# Fitting a two-helix binder to FimV

The FimV C-terminal domain-containing protein from Burkholderiales poses a mixed chemical problem. Its largely helical binding site sets leucine, valine and methionine among glutamines, histidines and acidic residues, so a binder must cover oily surface while accommodating polar neighbours. All structures and outcomes here are computed, and none comes from an experiment.

Target sequence: MSNPTPDALHDAMGRQLFAQLEALPGSRRLKPEQLEVIYSLAYAHVVQNQHAQALPIFAFLVQYGPTRRHYLAGLALCLHAGGRFDEAVNMHSLALVLFPEHLEPALHMAESLAAKGDIDAARHLLKQVVATDTPELSARAATLLERLARREEATT

Starting 73-residue binder: MMTKKEKKLKLIYSISKTIYKAIAKQAKKAKKKIKNNDDDDDDDDDDFFFDVMLILLVKNLKPFLKEYEKLMK

Co-folded model of the target and the binder:
């Protein structure tokens, strides 16, 4: 009845996106514990730096569990390692909208944006992470931001 | 001086806007691809799934950003 608060608007957006993803084909065909067994296989490849082998497994995991934060993160990592930066940005973006309390994907998104040459977007995102209440993430963002600034100086 | 809640909401808006700017071109391309019924044989139904995910993401982000800006005026 009354106008929603900005906080309520944000919560509604996240819940709506979550529900829409849960309705996609495949997302209810496997039980969570079955998906977690498959995740263990993909994770084992990642630990051994076998990102090309992990990538199709994480792509499968995201199709069957598109609202699982660690599946989105794993796919984004493998996409980035394979030089597929646009797709990595898409997966980090999805994770950030679905799970706004977890800002680590913003760091990785900035790295993928920078890798694809979108330095201004990367810098802008990192400045926002610097402002967060999470000291470890803020410090990591500040380090990356400084590195990007020096990189821009070197290329002029 | 802004409250802790106000600071958090501004950060969420700012990140959401950055996300939209970073993905809007790709989402537009994905939407055009699906609209044209482009079944060219790239043999990867995964492309359709991830294109739909991207379209849904932008469909949720755009109205949120618009309404947030209205409420904060």
């Amino acid at each position: 009845m009354s106008n929603p608060t900005p906080d309520a608007l944000h919560d509604a957006m996240g819940r709506q996106l979550f529900a829409q993803l849960e309705a996609l084909p495949g997302s209810r065909r496997l039980k969570p514990e079955q998906l977690e067994v498959i995740y263990s296989l993909a994770y084992a490849h990642v630990v051994q730096n076998q990102h090309a082998q992990a990538l199709p497994i994480f792509a499968f995991l995201v199709q069957y569990g598109p609202t699982r934060r660690h599946y989105l993160a794993g796919l984004a990592l493998c996409l980035h390692a394979g030089g597929r930066f646009d797709e990595a940005v898409n997966m980090h973006s999805l994770a950030l909208v679905l799970f706004p309390e977890h800002l680590e994907p913003a760091l990785h998104m900035a790295e993928s944006l920078a890798a694809k040459g979108d330095i201004d977007a990367a810098r802008h995102l990192l400045k926002q992470v610097v402002a967060t209440d999470t000291p470890e993430l803020s410090a990591r963002a500040a380090t990356l931001l400084e590195r990007l600034a020096r990189r821009e100086e070197a290329t002029t | 001086m802004m409250t802790k809640k106000e600071k958090k909401l501004k950060l969420i808006y700012s990140i959401s806007k950055t996300i939209y700017k970073a993905i809007a071109k790709q989402a537009k391309k994905a939407k055009k691809k699906i609209k044209n019924n482009d079944d060219d044989d790239d043999d990867d139904d995964d492309d359709f799934f991830f294109d739909v995910m991207l379209i849904l993401l932008v469909k949720n982000l755009k109205p949120f950003l618009k309404e947030y800006e209205k409420l904060m005026k």

Each design makes two replacements in the template, meaning the best design so far. Replacements are always in the binder, and target residues are identified as such.

## The hydrophobic centre and helix ends

Do K4→E and M53→R tend to improve or spoil binding?

Prediction: They spoil it badly. K4, on helix 1, only grazes target D133, whereas M53, on helix 2, lies against target L21, V62 and L94. The design has no reliable docked structure. Burying arginine's charge among these oily residues is a likely cause, though K4→E may contribute.

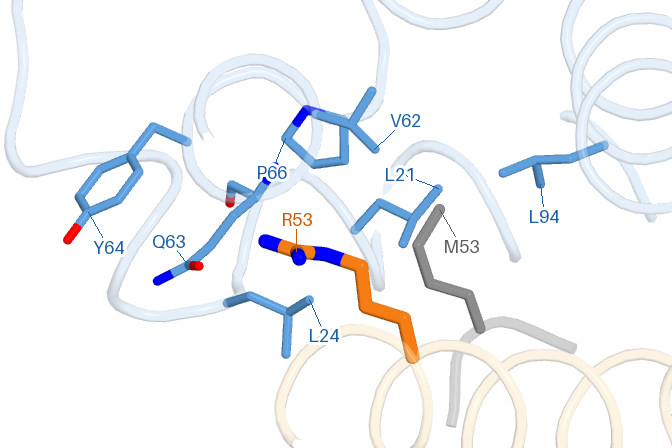
M53→R near target L21, V62 and L94, with the old side chain gray, the new one orange and target residues blue. Dashes in these pictures mark polar contacts in a single prediction; some don't hold up in repeat predictions, and the text doesn't count them.

How do I15→P and L61→K change predicted affinity?

Prediction: They probably lower it greatly. I15 rests on target L125 and Q128, and L61 on target M13 and V97. The altered binder cannot be placed with confidence. Either replacement could be responsible: proline disrupts helical hydrogen bonding, and lysine brings charge to a nonpolar patch.

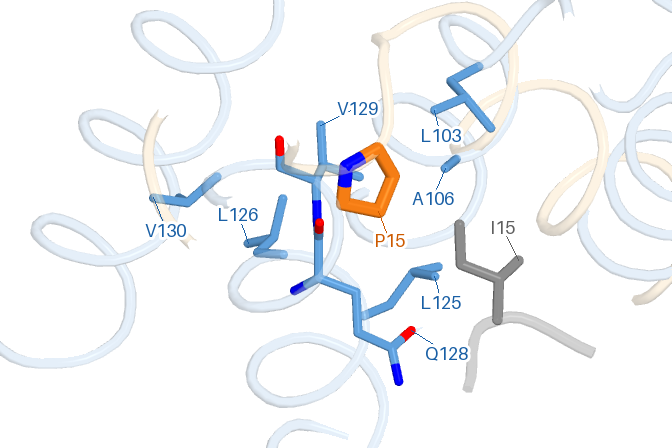
I15→P, overlaid on the earlier pose, near target L125 and Q128.

Do M53→N and L71→F impair binding?

Prediction: Yes, severely. Again no dependable complex emerges. Asparagine is short and polar, a poor stand-in for methionine in its oily pocket, while phenylalanine adds bulk where L71 meets target P6. Both polar replacements at 53 accompany large losses, suggesting a need for hydrophobicity, although neither is tested alone.

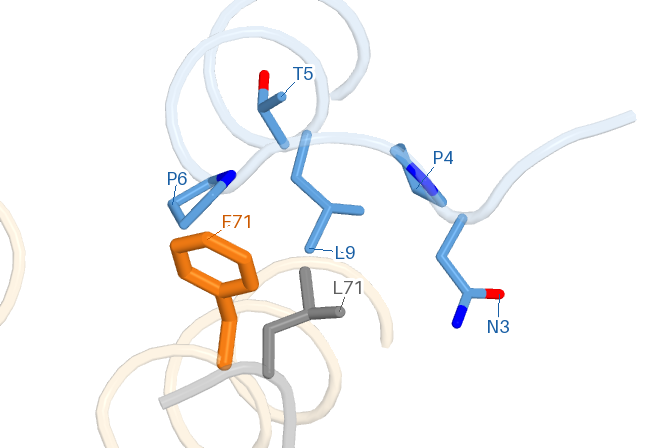
L71→F, overlaid on the earlier pose, near target N3, P6 and L9.

## The flanks of both helices

Would you expect L54→E and L56→M to help the binder engage the target?

Prediction: No, they should hinder it greatly. E54 keeps leucine's contact with target N90 and adds a hydrogen bond. M56 reaches beyond target Q20 to L17, L21 and L24. Elsewhere, binder N60 loses its hydrogen bond to target Q16, and binder L11 leaves target T132. The cost of stripping water from glutamate may outweigh the added contacts.

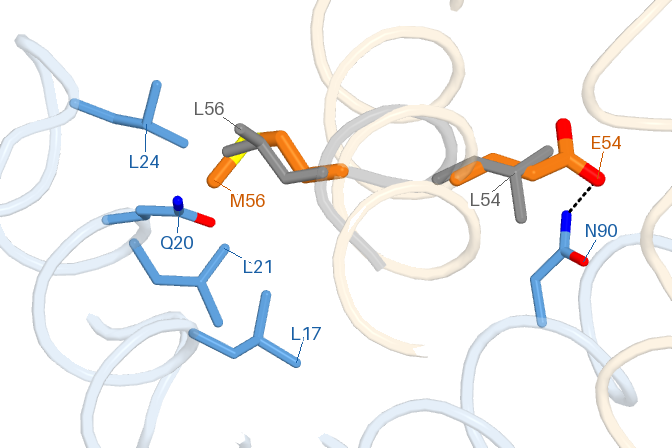
L54→E and L56→M with target L17, Q20, L21, L24 and N90.

In which direction do L11→M and L61→Y push predicted binding?

Prediction: Sharply downward. M11 retains target Q128 and T132 and adds L103, while Y61 meets target M13 and V97 as leucine does. Some contacts shift elsewhere, but none clearly explains the drop. Taken with the lysine design, this hints that position 61 prefers a modest aliphatic side chain.

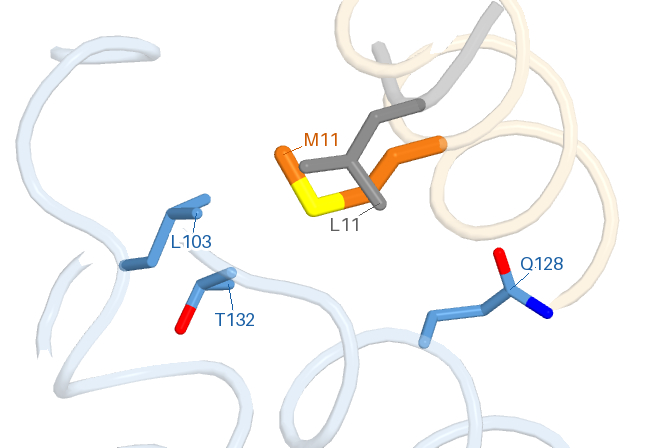
L11→M with target L103, Q128 and T132.

Is the design with T18→F and N60→L predicted to improve on the template?

Prediction: No, it is a long step backward. F18 spreads onto target M109, L113 and A121 but gives up threonine's hydrogen bond to target H124. L60 touches target Q16 and L17, without asparagine's hydrogen bonds to Q16 and Q20. Extra oily contact seems a poor exchange for these polar pairings.

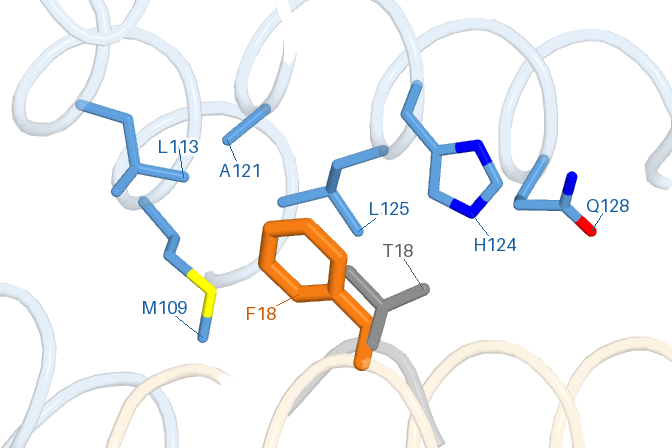
T18→F with target M109, L113, A121, H124 and L125.

## Helix 1 along the target

Do I15→L and K31→E tend to improve or spoil binding?

Prediction: They tend to improve it. L15 trades isoleucine's packing against target L125 and Q128 for a backbone hydrogen bond to Q128. Position 31 has no lasting target contact before or after. Leucine's greater helix preference or the altered surface charge might help, but the two cannot be separated. This design becomes the template.

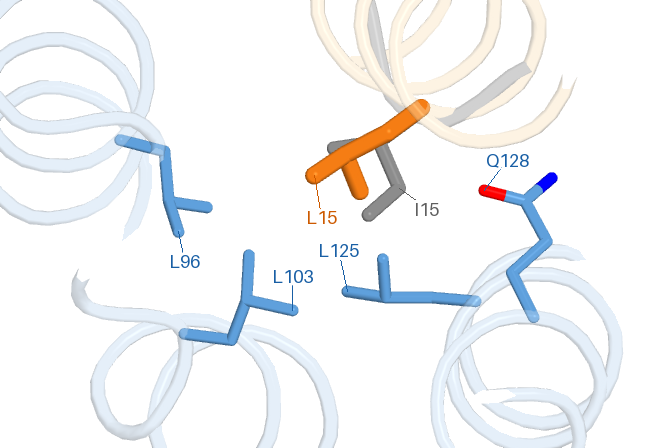
I15→L with target L96, L103, L125 and Q128.

How do L9→A and L15→I change predicted affinity?

Prediction: They probably leave it about unchanged, so the template stays. Binder L9 only brushes target P6 and D7 in this template, and alanine settles against P6. I15 regains target L125 and Q128 packing but loses the backbone bond. This cautions against crediting the previous gain to leucine alone.

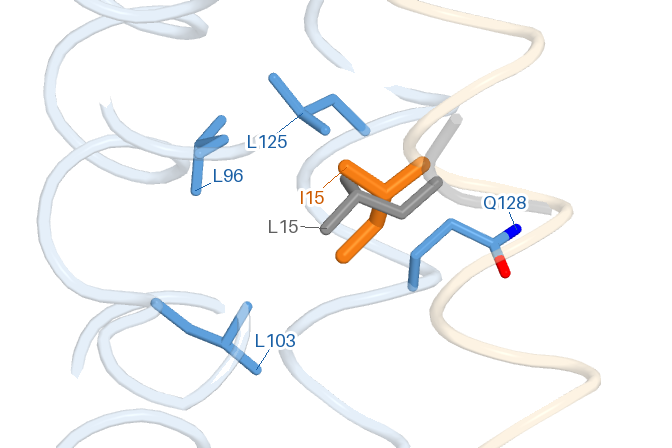
L15→I with target L96, L103, L125 and Q128.

Do L9→A and S14→E impair binding?

Prediction: No, binding stays much the same, and neither is kept. A9 again meets target P6, while E14 leans on target Q128, which serine scarcely reaches. Binder L71 shifts from target P6 to N3. These positions appear to have some latitude.

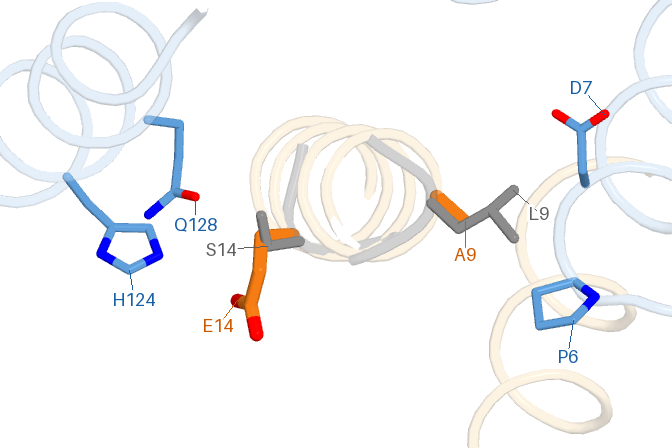
L9→A and S14→E with target P6, D7, H124 and Q128.

## Helix 2 and its neighbours

Would you expect F49→L and V52→P to help engagement?

Prediction: No, they should hinder it. F49 covers target L24, V62, Q63 and P66, whereas leucine only skims A59 and Q63. Position 52 grazes target L24 either way. Neighbouring binder residues pick up contacts, but these apparently cannot offset the lost ring, a proline-distorted helix, or both.

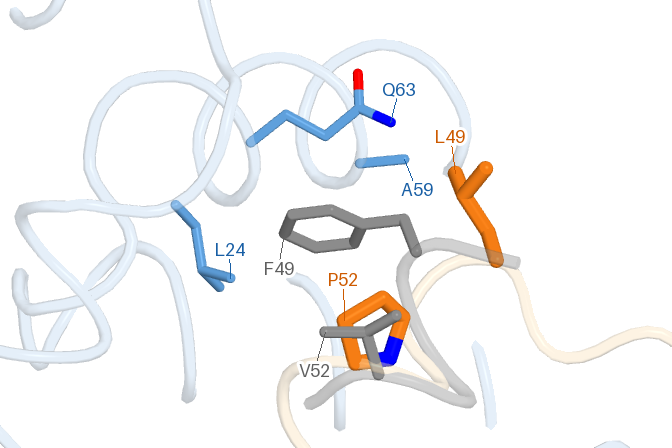
F49→L and V52→P near target L24, A59 and Q63, with the old binder overlaid on the new pose.

In which direction do L15→M and N60→E push predicted binding?

Prediction: Steeply downward. M15 touches target L125 and loses the backbone bond to Q128. E60 stays near target L17 and hydrogen-bonds to Q20, but merely touches Q16. Asparagine can both donate and accept hydrogen bonds, which may explain why designs with either leucine or glutamate here fare poorly.

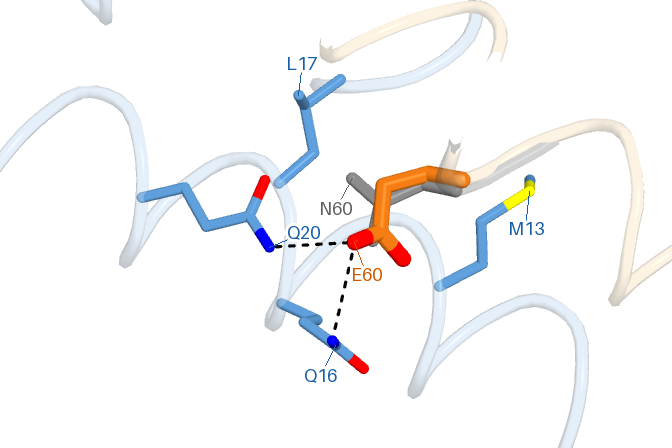
N60→E with target M13, Q16, L17 and Q20.

Is the design with L9→A and F64→Y predicted to improve on the template?

Prediction: Yes, it is an improvement and becomes the template. A9 sits on target P6, and Y64 keeps phenylalanine's contacts with target L9, H10 and M13. Binder L15 loses its backbone bond, and binder L61 leaves target M13, so contacts do not explain the gain. Since L9→A appears in two neutral designs, tyrosine is the likelier contributor, though it is not tested alone.

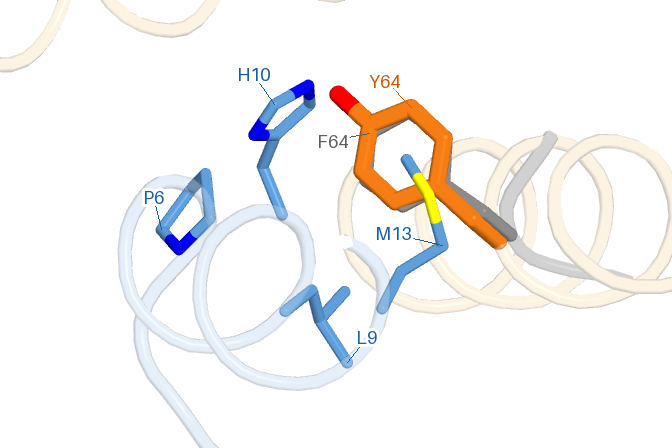
F64→Y with target P6, L9, H10 and M13.

## The rim of the interface

Do L11→K and P63→K tend to improve or spoil binding?

Prediction: They seem to do neither, and the template stays. K11 exchanges packing on target Q128 and T132 for a hydrogen bond to the target A131 backbone. P63 has no stable contact, and lysine there just brushes target Q16. Binder N60 loses its Q16 bond, so that loss alone need not be costly.

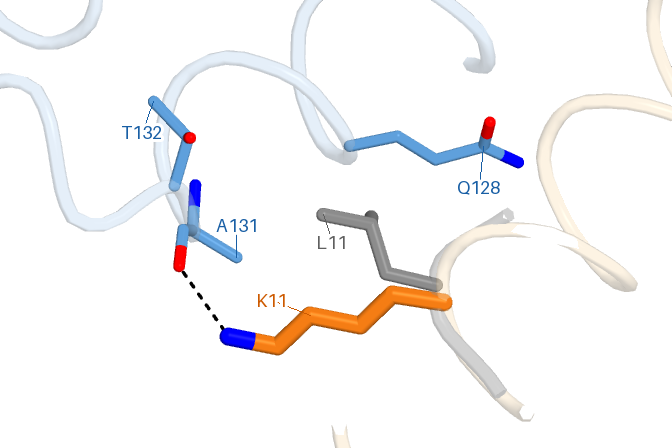
L11→K with target Q128, A131 and T132.

How do I12→L and L56→S change predicted affinity?

Prediction: They probably lower it greatly. I12 fits against target H10 and P100, and L56 against target Q20. No trustworthy arrangement is found after the replacements. Leucine moves the branch point at 12, while serine removes nonpolar bulk at 56 and favors helices less. Either could matter.

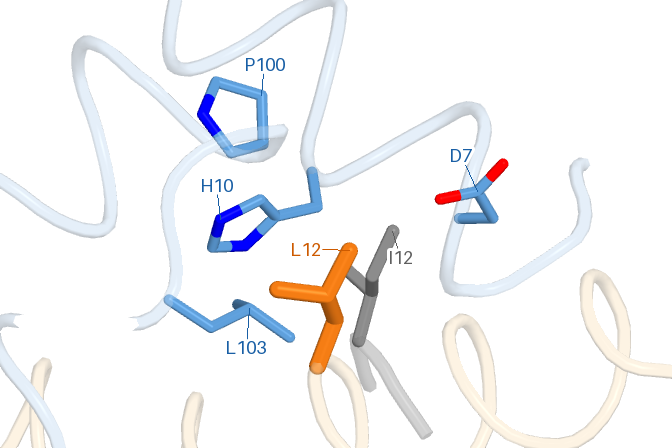
I12→L near target D7, H10, P100 and L103.

Do D45→E and P63→K impair binding?

Prediction: No, it is left essentially intact, and the template stands. Neither acid at 45 holds a target contact, and K63 again only grazes target Q16. Both positions seem too peripheral to matter much.

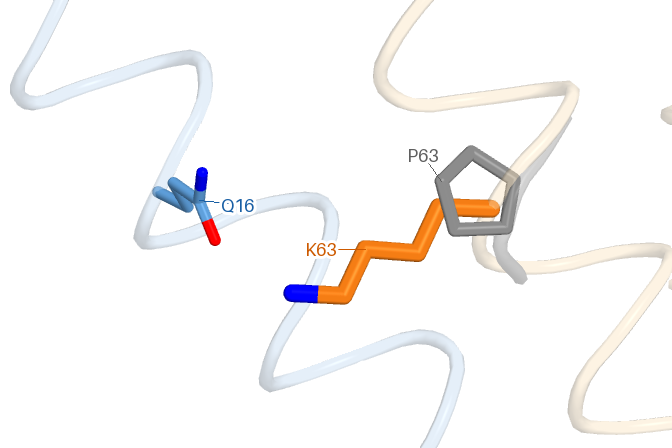
P63→K beside target Q16.

Would you expect Q26→R and E67→A to help engagement?

Prediction: No, engagement seems unaffected, so neither is kept. Glutamine already hydrogen-bonds to target D86. Arginine forms a salt bridge there and bonds to target N90, but approaches positively charged target K116, perhaps cancelling the benefit. A67 touches target L9 as glutamate does.

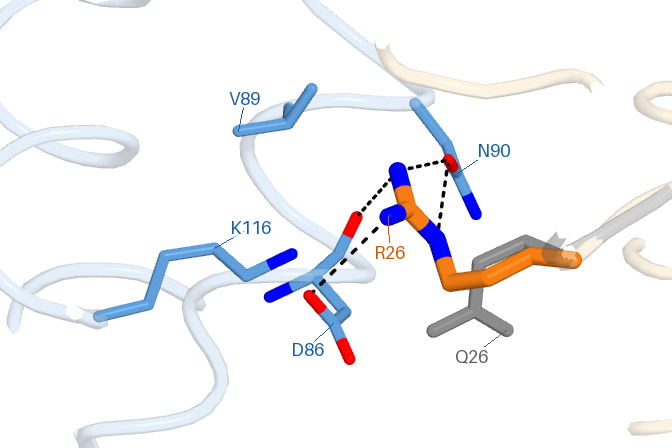
Q26→R with target D86, V89, N90 and K116.

In which direction do L11→K and K70→E push predicted binding?

Prediction: Nowhere; it stays about level, and the template remains. K11 again swaps its packing for a bond to the target A131 backbone, apparently an even trade. Position 70 makes no persistent target contact with either charge.

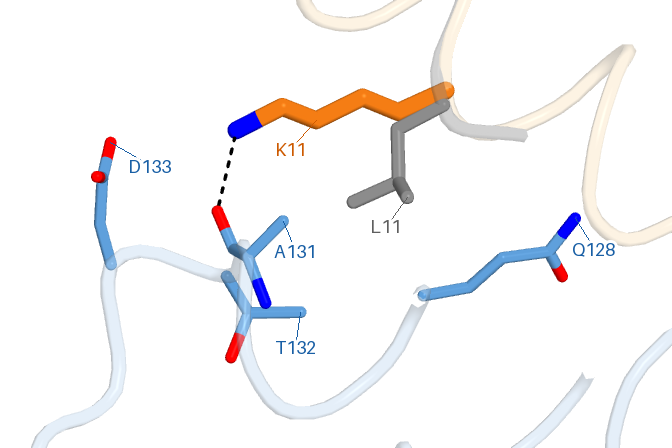
L11→K with target Q128, A131, T132 and D133.

## The whole interface

The best design carries L9→A, I15→L, K31→E and F64→Y. It is predicted to bind better than the start, with a confidently modelled interface.

Final sequence: MMTKKEKKAKLIYSLSKTIYKAIAKQAKKAEKKIKNNDDDDDDDDDDFFFDVMLILLVKNLKPYLKEYEKLMK

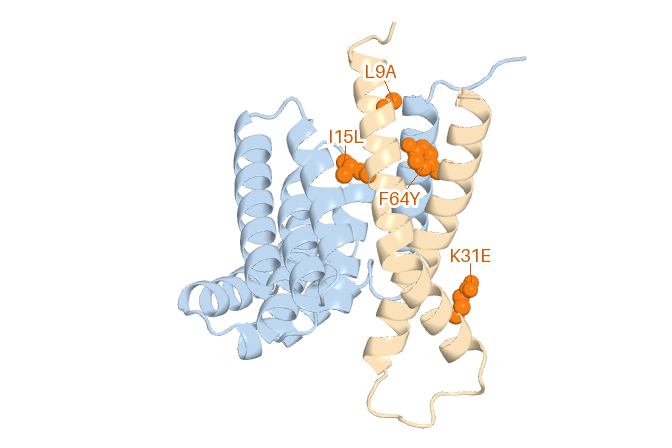
The final complex, with the target pale blue, the binder pale orange and side chains that differ from the start as orange spheres.

Because replacements come in pairs, preferences at single positions remain inferences. The predictions favor a hydrophobic face on helix 2: aromatic F49 and F50 near target V62 and Q63, M53 in its oily pocket, and leucines at 57 and 61 against target V97. They also favor keeping L54 and L56, and an aromatic ring at 64, preferably tyrosine.

On helix 1, they favor retaining I12 and I19, with leucine or isoleucine at 15. Small polar side chains suit the spots where binder T18 meets target H124 and binder N60 meets target Q16 and Q20. Binder positions 14, 26, 45, 63, 67 and 70 tolerate the replacements tried, as do alanine at 9 and lysine at 11.

The predictions argue against polar or charged groups in the oily centre, new prolines within the contacting helices, and trading hydrogen bonds for bulk. On this target, more contacts do not by themselves mean better predicted binding.